Biochemist: An arginine sits on a strand of our target, the HMA domain-containing protein from Mesonia hippocampi, with acidic and hydrophobic residues nearby. The binder is a nanobody, and both chains are numbered sequentially.

Target: MIVAIFKTDIVQEKEAQEIVDQLKNKLPAYEINFDLEDCDNILRVYGTSDKTNFVVRFMSNMGFQCVPIL

Starting nanobody: QVQLQESGGGSVQAGGSLRLSCVASGSTSSIIVEDWYRQAPGKQRELVAGIILGRWTMYGDFVKGRFTISRDNAKNTVYLQMDSLKPEDTAVYYCAAVTKTEGGEQYPYWGHGTQVTVSS

Backbone model:
Amino acid sequence: MIVAIFKTDIVQEKEAQEIVDQLKNKLPAYEINFDLEDCDNILRVYGTSDKTNFVVRFMSNMGFQCVPIL
Amino acid sequence: QVQLQESGGGSVQAGGSLRLSCVASGSTSSIIVEDWYRQAPGKQRELVAGIILGRWTMYGDFVKGRFTISRDNAKNTVYLQMDSLKPEDTAVYYCAAVTKTEGGEQYPYWGHGTQVTVSS
């Protein structure tokens, strides 16, 4: 089990929920959580393998900054 | 190696409060994530709350501001304050942690769970 943590520039709850829904669709067995109450807008991805590069590419294609912090 | 021990579970009436504790021992400096999960009979285990690198907190959607995760660094203890409890919160609550080695390997650890029962 591998956790990946990202700082993002997503600030709107609607966008965060859309991202979570799309990531869950692509990674159905993964836990995907987003917290916008912290100023760092943290995305957590936890599952069976390291998806760091996949998530960074996915977020970039959606037009968001996504910087791994682990 | 990390050992996790939960306490604070029990029975409470709807609308009441409980505080769960999880004491970590062993190689605790390698912990990167500390979580509370819960599992009700016939349901999948779900994330209740988590702390990332002792700093960033996260909550499951169902929490809706009713629960608060916090940490006492001096005691290596993570708390889950549960307020406005509902019968739907009845579950076994598990403390969990993830460690990361210098080589980048990650290892999960689980407590044995503590029962929370909320009566209507």

How do they meet?

Structural biologist: That arginine, target R44, forms a salt bridge with binder D35 and a hydrogen bond with binder Y37. CDR1 and CDR2 cover the target's hydrophobic V3, I5 and L70, and CDR2 also reaches its acidic loop at D38 and D40. Every structure and outcome here is a computational prediction, with no assay behind it.

Biochemist: What happens with T57K in CDR2 and P108E in CDR3?

Structural biologist: The mutant comes out ahead in the prediction and becomes the running best. Binder T57 only grazes target D35, whereas K57 hydrogen-bonds to it through the backbone. Binder P108 hardly reaches target Y46, but E108 hydrogen-bonds to it and rests against target M1. Either mutation could be responsible.

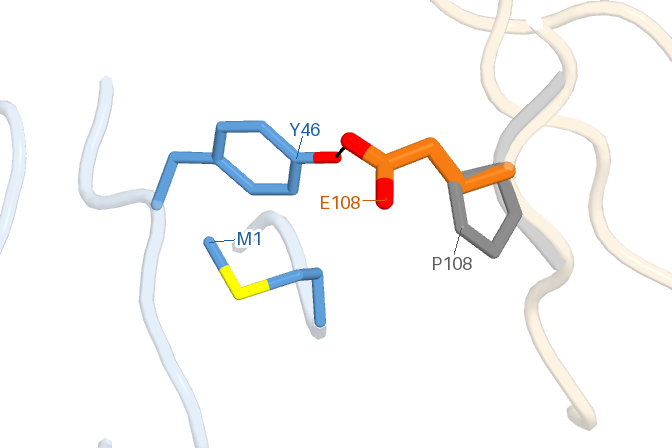
P108E beside target M1 and Y46, with the old side chain gray, the new one orange and target residues blue. Each close-up shows one of several predicted models, with close polar atoms joined by dashes; only those that persist from model to model count as bonds in the text.

Biochemist: And M58L, in CDR2?

Structural biologist: The predicted effect is strongly negative, so methionine stays. It lies across target N33, F34, D35, I42 and R44. Leucine keeps all but I42, while binder R55 loses a salt bridge to target D38 and binder I52 leaves target R44. The new shape may unsettle its neighbors.

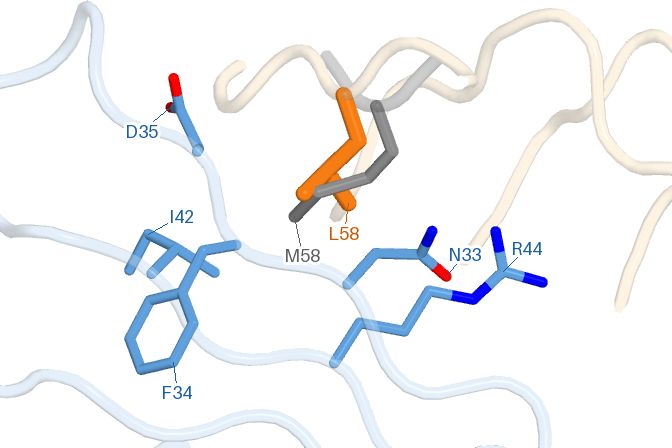
M58L with target N33, F34, D35, I42 and R44.

Biochemist: What about M58I at the same position?

Structural biologist: This one comes out ahead in the prediction and is the new running best. Isoleucine touches the same target residues as leucine, so those contacts don't explain the difference. It does preserve the neighboring interactions that leucine loses, and binder L47 gains contact with target E31. Branching close to the backbone may suit this spot.

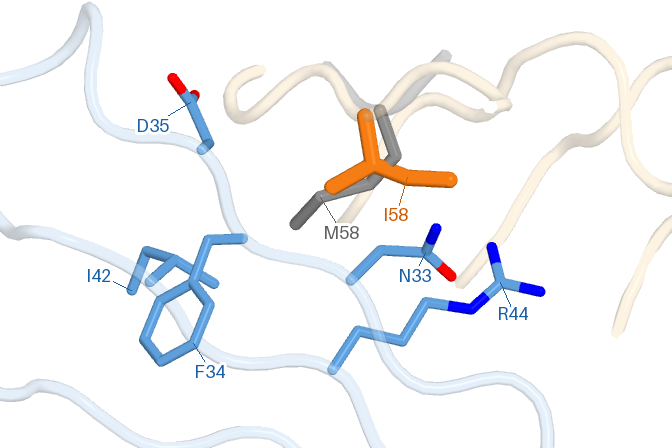
M58I with target N33, F34, D35, I42 and R44.

Biochemist: How does V33D in CDR1 fare, together with Q106V in CDR3?

Structural biologist: It falls far behind in the prediction and is dropped. In the running best, both residues touch target V3, and Q106 also meets target I2 and hydrogen-bonds to the V3 backbone. The mutant cannot be placed reliably. Aspartate brings charge to a hydrophobic patch and valine lacks glutamine's amide, so either might be the cause.

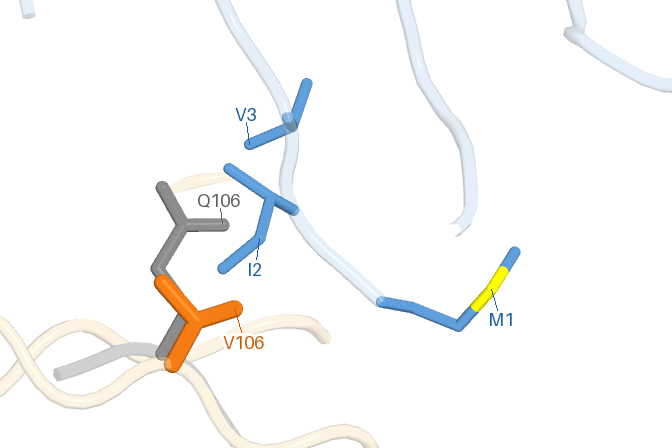
Q106V, laid onto the earlier design's pose, near target M1, I2 and V3.

Biochemist: What does G103S do in CDR3?

Structural biologist: The predicted effect is essentially neutral, and the running best keeps its glycine. Neither residue makes a lasting contact with the target, so the added hydroxyl presumably finds no partner there.

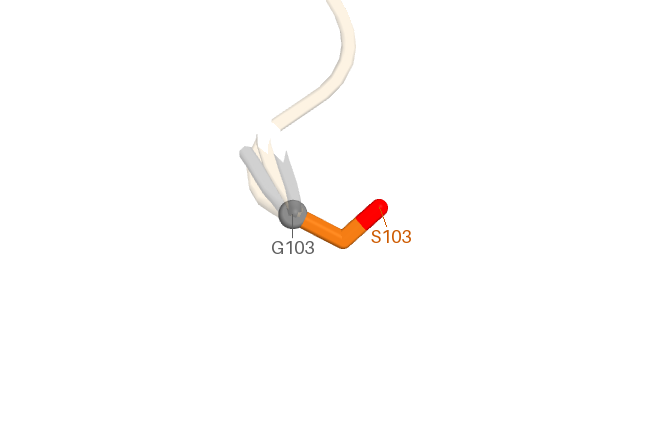
G103S, with no target residue close enough to draw.

Biochemist: Suppose we pair W56K in CDR2 with V98F in CDR3?

Structural biologist: The predicted effect is negative and large, so neither is kept. Binder W56 spreads over target D35, D38, D40, I42 and I69, hydrogen-bonding to D38 and D40. Lysine forms salt bridges with those aspartates but gives up the hydrophobic contacts. Binder F98 keeps valine's contact with target Y46 and adds target V3, which binder I32 loses. The missing ring or crowding by phenylalanine could account for it.

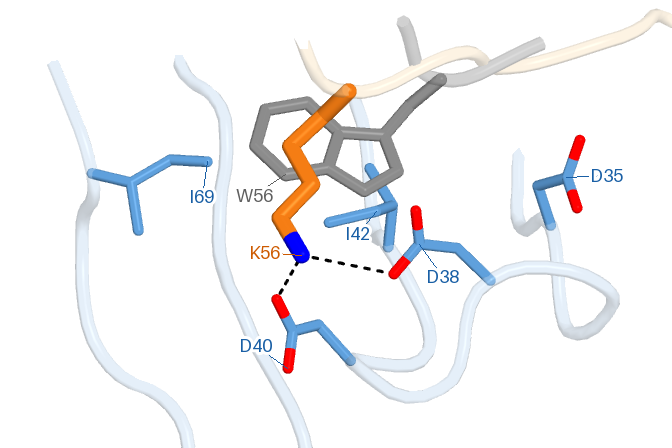
W56K with target D35, D38, D40, I42 and I69.

Biochemist: And W56Y, with Y107F in CDR3?

Structural biologist: That mutant comes out ahead in the prediction, and both mutations join the running best. Tyrosine still lies against target D35, D38, D40 and I42 and hydrogen-bonds to D40, though it gives up I69 and the hydrogen bond to D38. Binder position 107 has no stable target contact either way. An aromatic ring with a donor seems to suit this loop, but the contacts neither explain the gain nor show which mutation provides it.

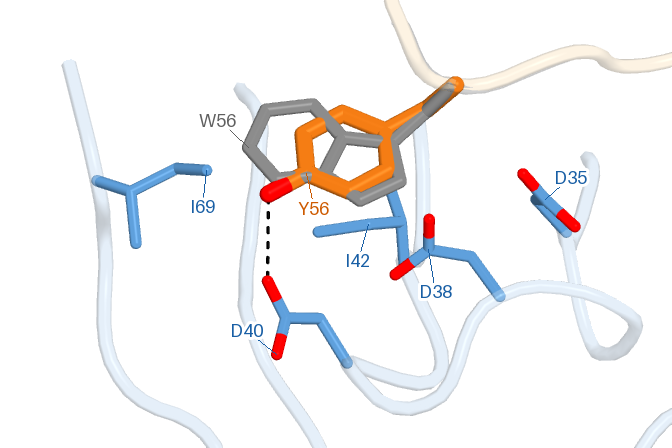
W56Y with target D35, D38, D40, I42 and I69.

Biochemist: What about D35F, in the binder's CDR1?

Structural biologist: In the prediction it comes out far behind, and aspartate stays. Binder D35 bridges to target R44, although it sits near the like-charged target E31. Phenylalanine touches target V3 and R44 but cannot form a salt bridge, and binder I32 and V33 both lose V3. Relieving the repulsion apparently doesn't make up for those losses.

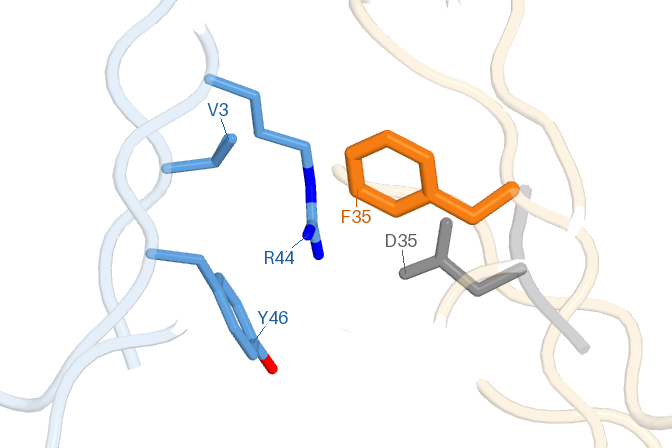
Binder D35F with target V3, R44 and Y46.

Biochemist: How do G50E and K57R do together in CDR2?

Structural biologist: Their predicted effect is sharply negative, and both are discarded. Binder G50 only brushes target R44. Glutamate forms a salt bridge with it, but binder D35 loses its own, so the acids may be competing. Meanwhile, binder R57 lacks the backbone hydrogen bond that K57 makes to target D35. Either loss could matter.

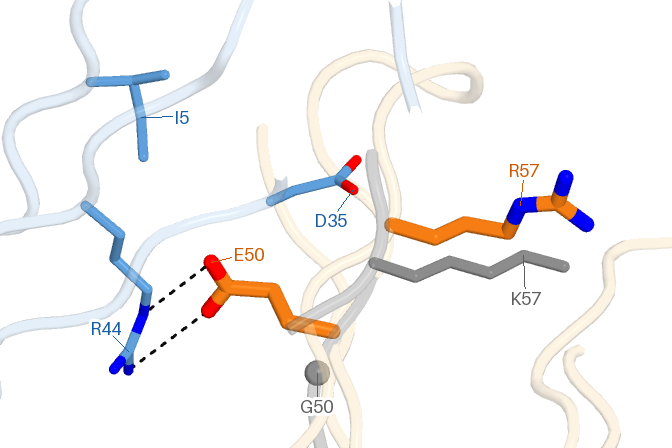
G50E and K57R with target I5, D35 and R44.

Biochemist: What comes of I32L in CDR1 with L53F in CDR2?

Structural biologist: The mutant comes out about level in the prediction, leaving the running best unchanged. Binder L32 keeps target L70 but loses V3, while binder F53 extends from L70 to target I5 and I69. Binder Y37 also loses its hydrogen bond to target R44. Gains and losses may cancel.

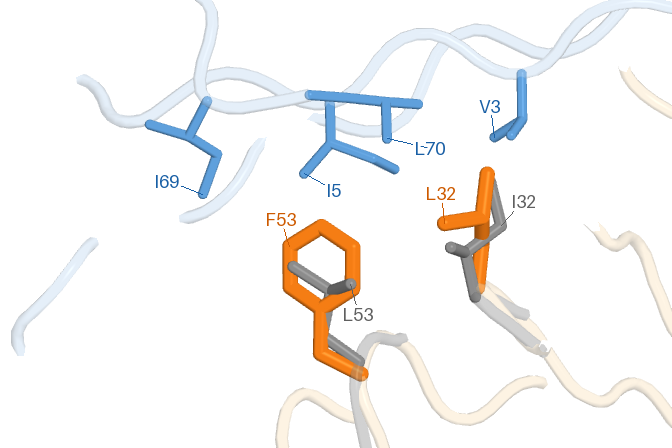
L53F and I32L with target V3, I5, I69 and L70.

Biochemist: And V33Y alone, in CDR1?

Structural biologist: The predicted effect is heavily negative, so valine remains. Tyrosine retains the contact with target V3 and adds a hydrogen bond to target R44. However, binder I32 loses V3 and binder Y37 no longer rests against target E31. The ring is probably too bulky to fit without shifting its neighbors.

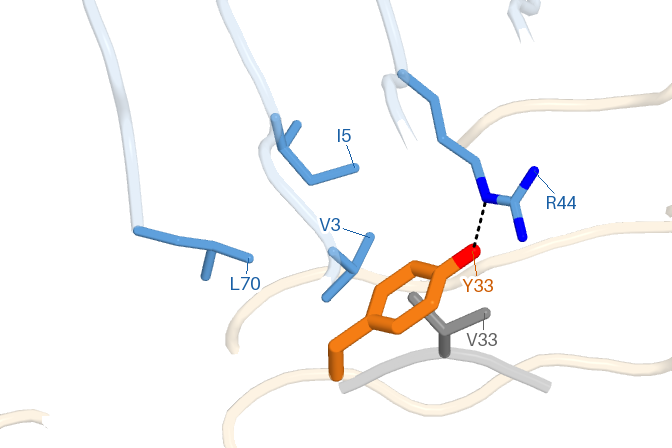
V33Y with target V3, I5, R44 and L70.

Biochemist: What happens with I58E and Y59Q, side by side in CDR2?

Structural biologist: They come out far behind in the prediction and are not carried forward. Binder I58 covers target N33, F34, D35 and R44, whereas binder Y59 scarcely reaches N33. The mutant has no dependable modelled placement. Swapping a hydrophobic side chain for an acid beside target D35 is a plausible cause, but Y59Q may contribute.

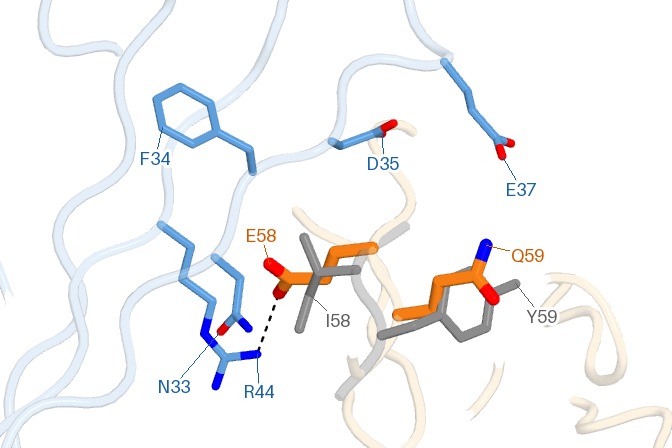
I58E and Y59Q with target N33, F34, D35, E37 and R44.

Biochemist: What if K57T and E108P restore the starting residues in CDR2 and CDR3?

Structural biologist: The predicted effect is strongly negative, so K57 and E108 stay. Threonine loses the backbone hydrogen bond to target D35, and proline loses both the contact with target M1 and the hydrogen bond to target Y46. This agrees with the earlier gain from the pair, still without separating their roles.

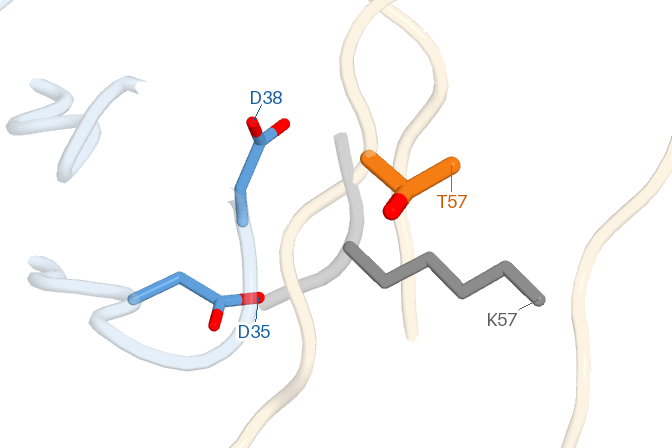
K57T with target D35 and D38.

Biochemist: How about I32V in CDR1 with R55Q in CDR2?

Structural biologist: The prediction puts this mutant far behind, and it is set aside. Binder V32 keeps target L70 but loses V3. Binder R55 bridges to target D38 and D40, while neutral glutamine holds no lasting contact. Binder D35 also loses its bridge to target R44. The lost charge pairs are a likely cause, though the mutations aren't tested separately.

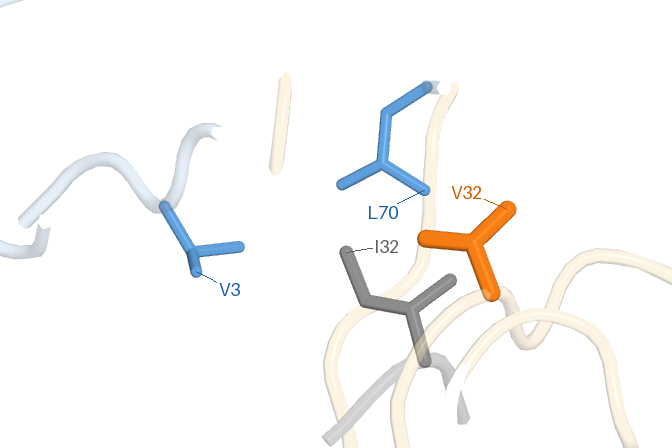
I32V with target V3 and L70.

Biochemist: What does L53R do in CDR2?

Structural biologist: Its predicted effect is large and negative, and leucine is retained. Arginine still touches target L70 and adds a hydrogen bond to the backbone of target I69, but binder I32 loses target V3. Since phenylalanine is tolerated here alongside I32L, charge on a hydrophobic patch seems a likelier problem than size.

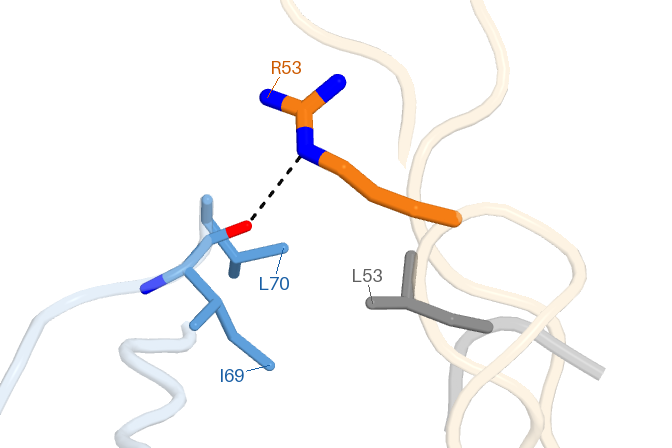
L53R with target I69 and L70.

Biochemist: And Y56K by itself, in CDR2?

Structural biologist: It comes out far behind in the prediction, so tyrosine stays. The ring lies against target D35, D38, D40 and I42 and hydrogen-bonds to D40. With lysine, the binder's position becomes uncertain. Both lysine mutants at this position fare poorly, suggesting that a positive charge cannot replace the ring, even beside an acidic loop.

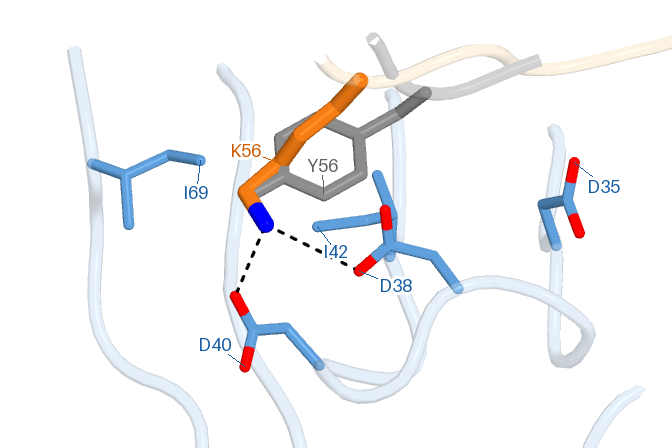
Y56K with target D35, D38, D40, I42 and I69.

Biochemist: Which design is best overall?

Structural biologist: The one carrying W56Y, T57K, M58I, Y107F and P108E. It comes out far ahead of the start in the prediction, with a confidently modelled interface.

Final nanobody: QVQLQESGGGSVQAGGSLRLSCVASGSTSSIIVEDWYRQAPGKQRELVAGIILGRYKIYGDFVKGRFTISRDNAKNTVYLQMDSLKPEDTAVYYCAAVTKTEGGEQFEYWGHGTQVTVSS

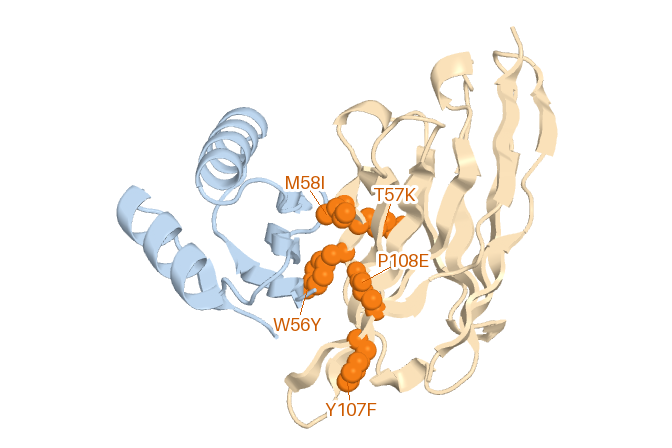
The final complex, with the target pale blue, the binder pale orange and side chains that differ from the start as orange spheres.

Biochemist: So what does this target want from a binder?

Structural biologist: Around target R44, the predictions favor aspartate at binder position 35, with Y37 hydrogen-bonding alongside and isoleucine at 58 lying across the strands. At the target's acidic loop, they favor an aromatic donor at binder 56, with R55 supplying the charge. Target V3, I5 and L70 suit hydrophobic side chains at binder 32, 33, 52 and 53, with 33 kept small. The favored design also retains Q106 against the target's V3 backbone, and K57 and E108, supported only as a pair, at target D35 and Y46.

The predictions argue against lysine at binder 56, leucine at 58, arginine at 53 and aromatic rings at 33 or 35. Less certainly, since they come with other mutations, they disfavor acids at 33, 50 and 58. A new hydrogen bond or salt bridge often fails to help when existing contacts are lost along the way.